# Mutating a minibinder against a CopY/TcrY repressor

The target is a CopY/TcrY family copper transport repressor from Facklamia: MTPSNTDISNAEWQLMRIIWTHPGLTSRQLIDDAQSILPWKEGTIKSLLHRLLQKNLLRQDKTVRPYAYYPTLSQKEALDHSFQDLMQRVCNKQRQMIISQLIADNDLTQADCQDLMQQLRDKLKTAPQVIDCQCPPHQCTCQSHCP

The starting design is a 67-residue minibinder: DEEAERTEQRSQAILQIFYGIFDALFDLLQRLPGQDTPERRRAQAAFDRIQDLMDAQMKAYEAFLAQ

Modelled complex:
């Protein structure tokens, strides 16, 4: 089980969120910040920082001491990769269900809702009438739409 | 020097095993209900123990690097 350089575990994601918020923190500062919100031991945090360095998800600025930690990719880039991985597991015809569930299950401001409505109005201009199921044989669960 | 390389490789292998267990237990605790159940208590105990193992292993690794 070899993770790619963009595979971030849920635990690692907790640390990356701190680092994306405050790039350039030292190991001591990261430990202190993480322990203020997570019930983790100091050695746990050090171990995960080491793992993130080995995965090339972090880099250290070693020009000053103590060394500072910087992410190698943005949070948006990491989210994009995770989202693409998730969506590749889903039948094209079932993706609307996921979008509907995200809207239903998450807090959105009135402004967020207005932005989404505009985005949908624009998309409707070019949207097709139907979406082809592109499931491989023997992996199709949308029986009503696949022969 | 070859001994040092083997020691580092062994330490990395142990850490990789511990990371896998830590990730699995963290994910499990995130999915379990917040209520105090025997299942949650067992998962929390295992999570605390894997943290102790990672802490000890990381301290040993840091001591190795300081040589």

Two binder helices face a site formed by the target's Ser9 to Gln14 and Pro39 to Gln54, both mostly helical. Every structure and binding effect described here is predicted by computation, and none is measured in a laboratory. Each trial mutates the incumbent, meaning the best binder design so far.

## F26M

Binder Phe26 rests against target Asn10, Ala11, Gln14 and Trp40. What happens with methionine in its place?

The mutation is predicted to diminish binding sharply. Met26 keeps only target Ala11 and Trp40, suggesting that a broad ring covers this patch better than a flexible chain.

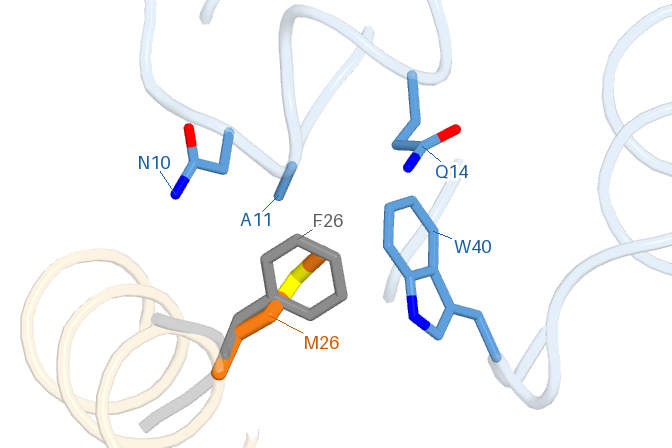
F26M, with the old side chain gray, the new one orange, and target Asn10, Ala11, Gln14 and Trp40 blue. In every panel, a dashed line is a polar contact in that particular model; the text counts only contacts that most of the models share.

## M54I

Binder Met54 lies against target Thr44. How does branched isoleucine compare?

It comes out behind in the prediction. Ile54 only grazes target Ser47, and the binder loses a hydrogen bond to target His50 and a salt bridge to target Arg51. Isoleucine may lack the reach needed here.

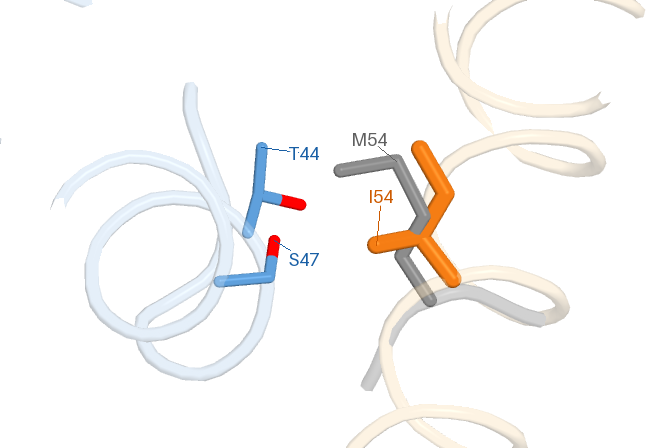
M54I beside target Thr44 and Ser47.

## M58E and E62Q

Binder Met58 contacts target Lys46, Ser47 and His50, while binder Glu62 pairs with that lysine. What if the negative charge moves from position 62 to 58?

The prediction is essentially unchanged, so the incumbent stays. Glu58 merely skims the target and Gln62 finds no lasting partner, implying that the original contacts contribute only modestly.

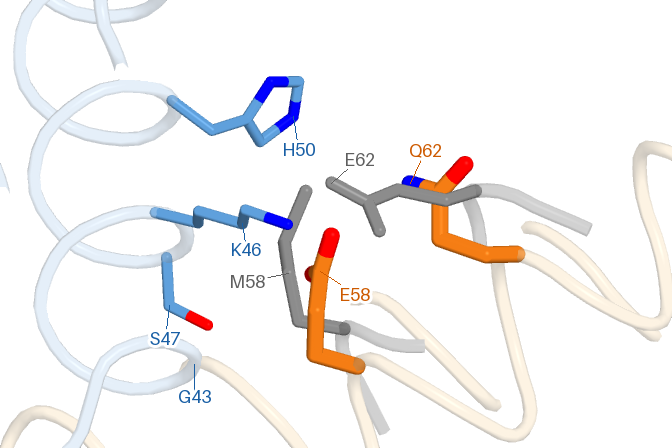
M58E and E62Q beside target Gly43, Lys46, Ser47 and His50.

## F26Y

Return to binder Phe26, set among target Asn10, Ala11, Gln14 and Trp40. What does adding a hydroxyl do?

The calculation shows no real preference, and phenylalanine stays. Tyr26 hydrogen-bonds to target Gln14 and preserves the other packing. Set beside the methionine result, this points to the ring as the useful feature.

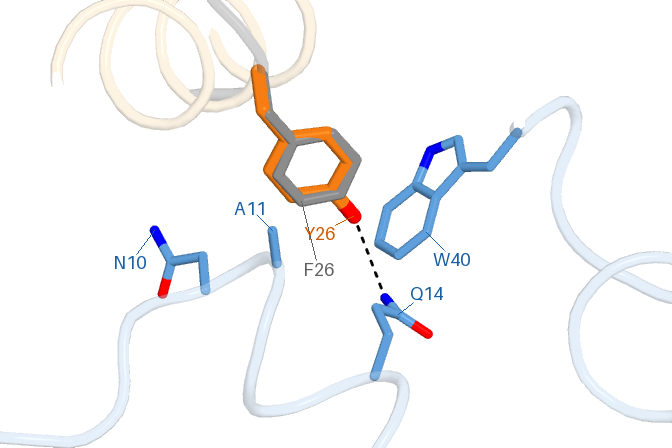
F26Y among target Asn10, Ala11, Gln14 and Trp40.

## F22N and M58S

Binder Phe22 nestles among target Ala11, Trp40, Thr44 and Leu48, and binder Met58 meets target Lys46, Ser47 and His50. How do smaller, polar residues fare?

The pair is strongly disfavored by the calculation. Asn22 hardly reaches the target, Ser58 settles on target Gly43, and binder Gln12 and Tyr61 lose their interactions with target His50. Lost hydrophobic burial at 22 is a plausible cause, though this trial cannot separate the mutations.

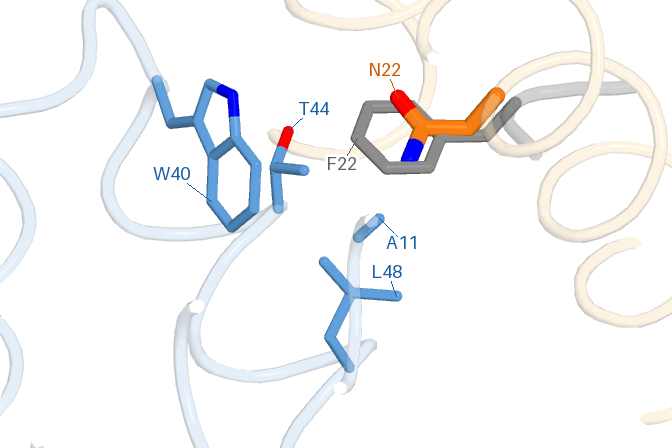
F22N among target Ala11, Trp40, Thr44 and Leu48.

## M54Q and Y61L

Binder Met54 touches target Thr44, and binder Tyr61 leans on target His50. What follows from substituting glutamine and leucine?

Together they are expected to hurt. The glutamine packs against and hydrogen-bonds to target Thr44, but binder Gln51 loses its own bond there, and Leu61 makes no stable contact. Either loss could contribute.

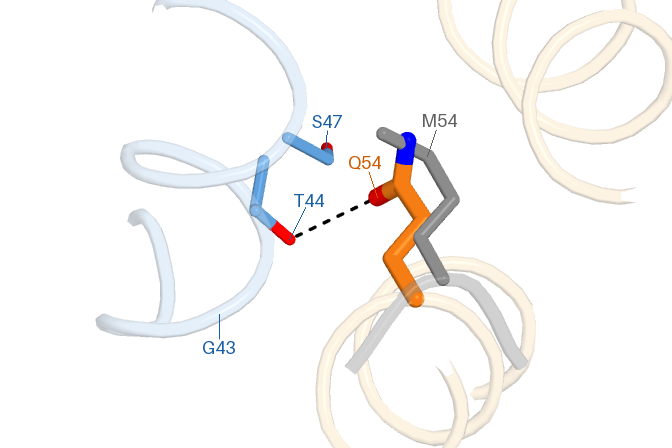
M54Q near target Gly43, Thr44 and Ser47.

## D23F and F47Y

Binder Asp23 hydrogen-bonds to target Ser9 and forms a salt bridge with target Arg51, while binder Phe47 abuts target Trp40. Where do a new ring and a new hydroxyl leave the design?

It comes out level in the prediction, and neither mutation is kept. Phe23 spreads over target Ser9, Ala11, Glu12, Leu48 and Arg51. Binder Tyr47 and Gln16 hydrogen-bond to target Trp40 and Arg51, respectively. These gains may simply offset the lost interactions.

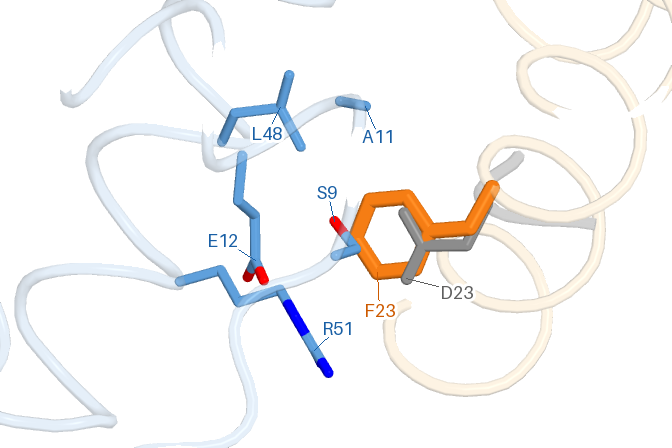
D23F with target Ser9, Ala11, Glu12, Leu48 and Arg51.

## F22R

Suppose binder Phe22 alone changes. How does arginine suit its pocket of target Ala11, Trp40, Thr44 and Leu48?

This variant falls far behind in the prediction. It yields no reliable pose, so its contacts cannot be read, but burying a charge in this largely nonpolar pocket is probably costly.

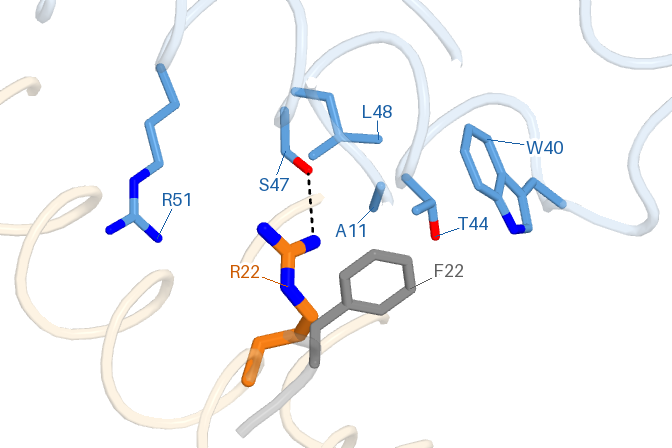
F22R with target Ala11, Trp40, Thr44, Ser47, Leu48 and Arg51.

## D48S

Binder Asp48 just brushes target Lys41. What does a small, neutral serine do here?

Predicted binding holds steady, and the incumbent remains. Ser48 brushes the same lysine, so this position seems peripheral.

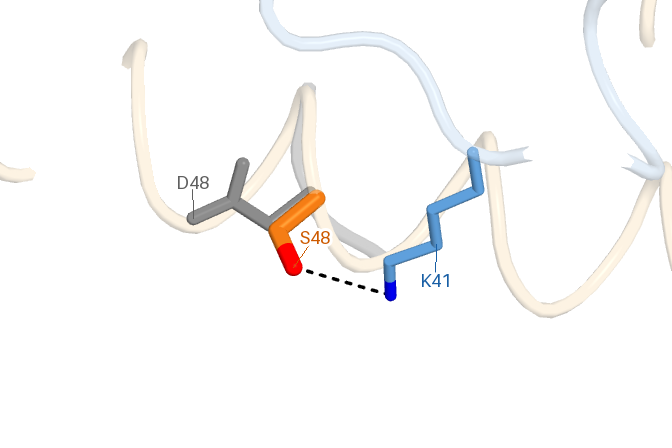
D48S beside target Lys41.

## F22K and Q51K

Binder Phe22 sits among target Ala11, Trp40, Thr44 and Leu48, while binder Gln51 hydrogen-bonds to target Thr44 and the backbone of target Lys41. What if both become lysine?

Predicted binding diminishes greatly, and the binder cannot be placed with confidence. The resemblance to F22R suggests trouble at 22, although Lys51 may add to it.

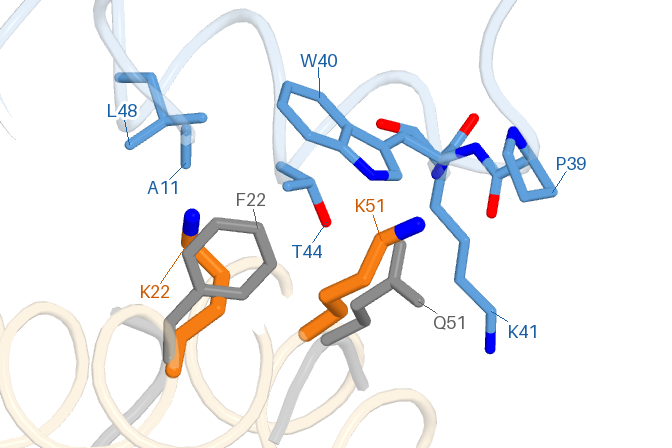
F22K and Q51K laid onto the incumbent's pose, with target Ala11, Pro39, Trp40, Lys41, Thr44 and Leu48.

## D52Y and D55E

Binder Asp52 forms a salt bridge with target Lys41, and binder Asp55 hydrogen-bonds to the backbone of target Gly43. How do larger residues compare?

The calculation finds little difference, and both aspartates stay. Tyr52 only skims the lysine, while Glu55 touches the glycine without the hydrogen bond. Neither polar link appears essential.

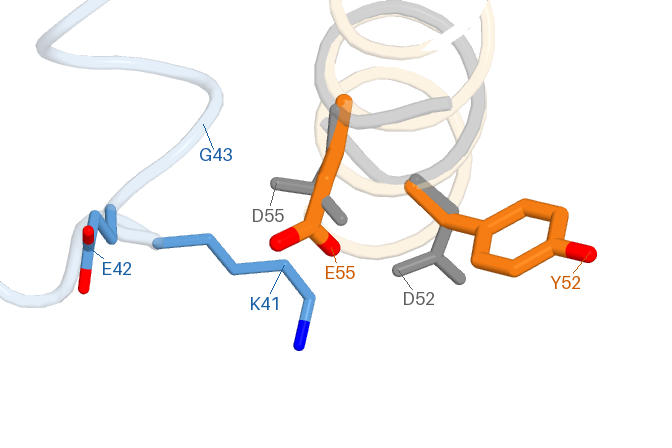
D55E and D52Y near target Lys41, Glu42 and Gly43.

## Q12T and D55N

Binder Gln12 hydrogen-bonds to target His50 and Gln54, as binder Asp55 does to the backbone of target Gly43. What comes of shortening one and neutralizing the other?

The pair is expected neither to help nor to hurt, and is not kept. Thr12 scarcely reaches target Gln54, while Asn55 bonds to the backbones of target Gly43 and Thr44. The effects may cancel, or both may be small.

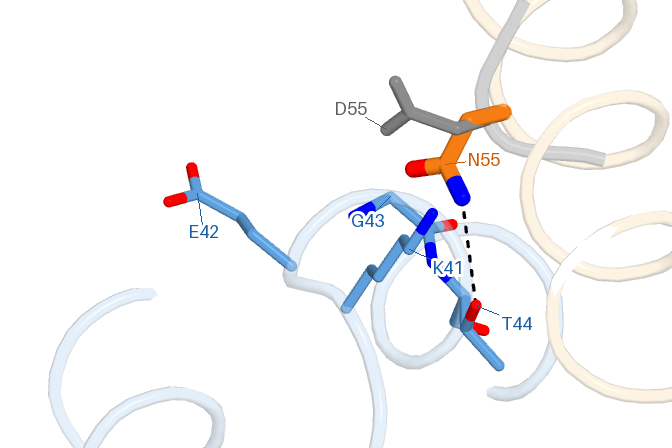
D55N near target Lys41, Glu42, Gly43 and Thr44.

## M58W

Binder Met58 lies across target Lys46, Ser47 and His50. How does bulky tryptophan fare there?

It comes out ahead in the prediction, and this variant becomes the incumbent. Trp58 keeps those contacts and adds target Gly43, while binder Gln51 gains a hydrogen bond to the backbone of target Pro39. The broad ring probably covers helix surface that glycine, lacking a side chain, leaves open.

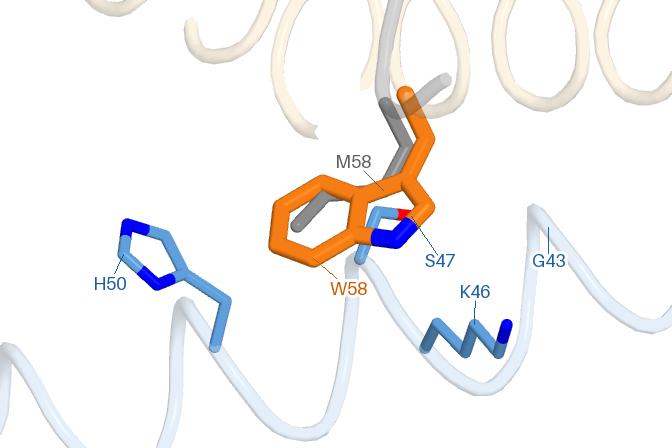
M58W with target Gly43, Lys46, Ser47 and His50.

## Q12L and F22N

Binder Gln12 bonds to target His50 and Gln54, and binder Phe22 contacts target Ala11, Trp40, Thr44 and Leu48. With Trp58 in place, what do leucine and asparagine do?

They are predicted to diminish binding severely. Both new side chains only graze the target, and binder Tyr61 parts from target His50, among other shifts. Since Q12T lost the same bonds in a level trial, losing Phe22 is the likelier cause.

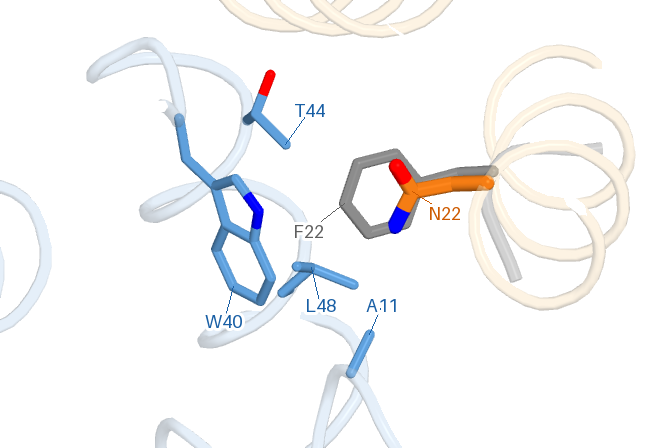
F22N with target Ala11, Trp40, Thr44 and Leu48.

## L15F and Q51M

Binder Leu15 just reaches target Ser47. Binder Gln51 lies against target Trp40 and Lys41, hydrogen-bonding to target Thr44 and the backbones of target Pro39 and Lys41. What happens with phenylalanine and methionine?

The pair is predicted to boost binding, and both mutations join the incumbent. Phe15 settles against target Ser47. Met51 gives up the side-chain hydrogen bonds but packs against target Trp40, Lys41 and Thr44, bonding to that threonine through its own backbone. Binder Met54 also gains target Leu48. Fuller packing may explain the gain, though neither mutation can be credited alone.

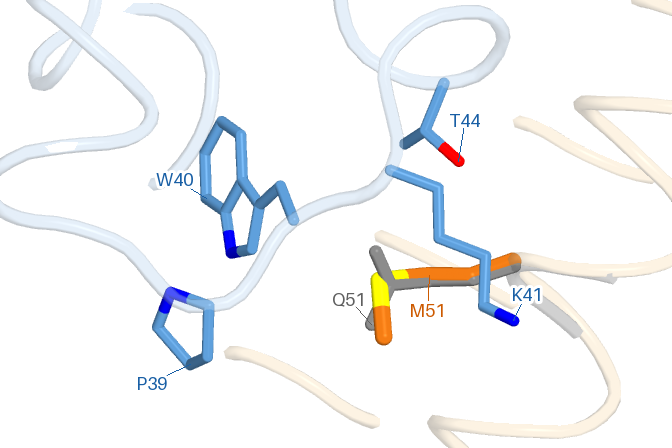
Q51M with target Pro39, Trp40, Lys41 and Thr44.

## Q12N

Binder Gln12 still bonds to target His50 and Gln54. What if its side chain is one carbon shorter?

The prediction hardly moves, so glutamine stays. Asn12 keeps only the bond to target Gln54, suggesting that the other is dispensable.

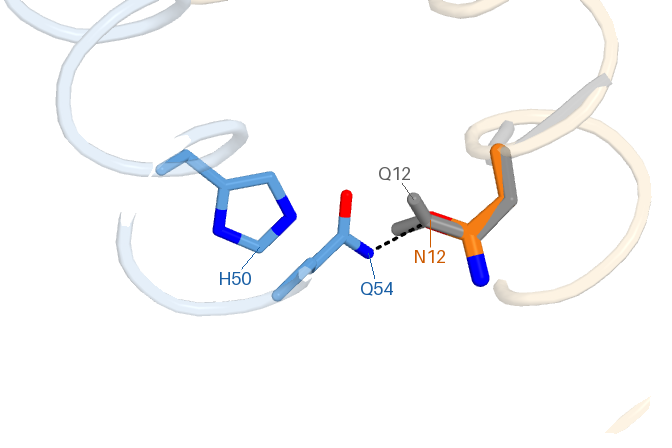
Q12N beside target His50 and Gln54.

## The resulting design

The best design carries L15F, Q51M and M58W. It comes out far ahead of the start in the prediction, with a confidently modelled interface.

Its sequence is: DEEAERTEQRSQAIFQIFYGIFDALFDLLQRLPGQDTPERRRAQAAFDRIMDLMDAQWKAYEAFLAQ

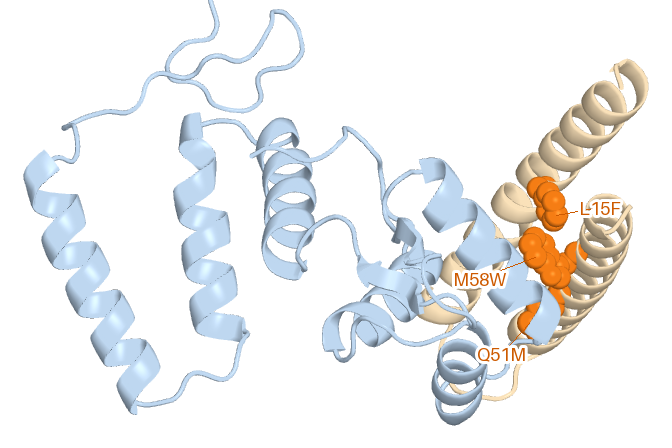
The final complex, with the target pale blue, the binder pale orange, and the side chains changed by L15F, Q51M and M58W as orange spheres.

What does this target want from a binder? On the first helix, the predictions favor aromatic anchors against target Ala11 and Trp40: phenylalanine at binder position 22, and phenylalanine or tyrosine at 26. On the second, they favor tryptophan at 58, spanning target Gly43 to His50, and methionine at 54 beside target Thr44. Binder Phe15 and Met51 are favored as a pair. The polar residues at binder positions 12, 23, 48, 52, 55 and 62 appear more forgiving.

The calculations most strongly disfavor polar or charged residues at binder position 22 and loss of the ring at 26. They also disfavor isoleucine at 54, and glutamine at 54 combined with leucine at 61.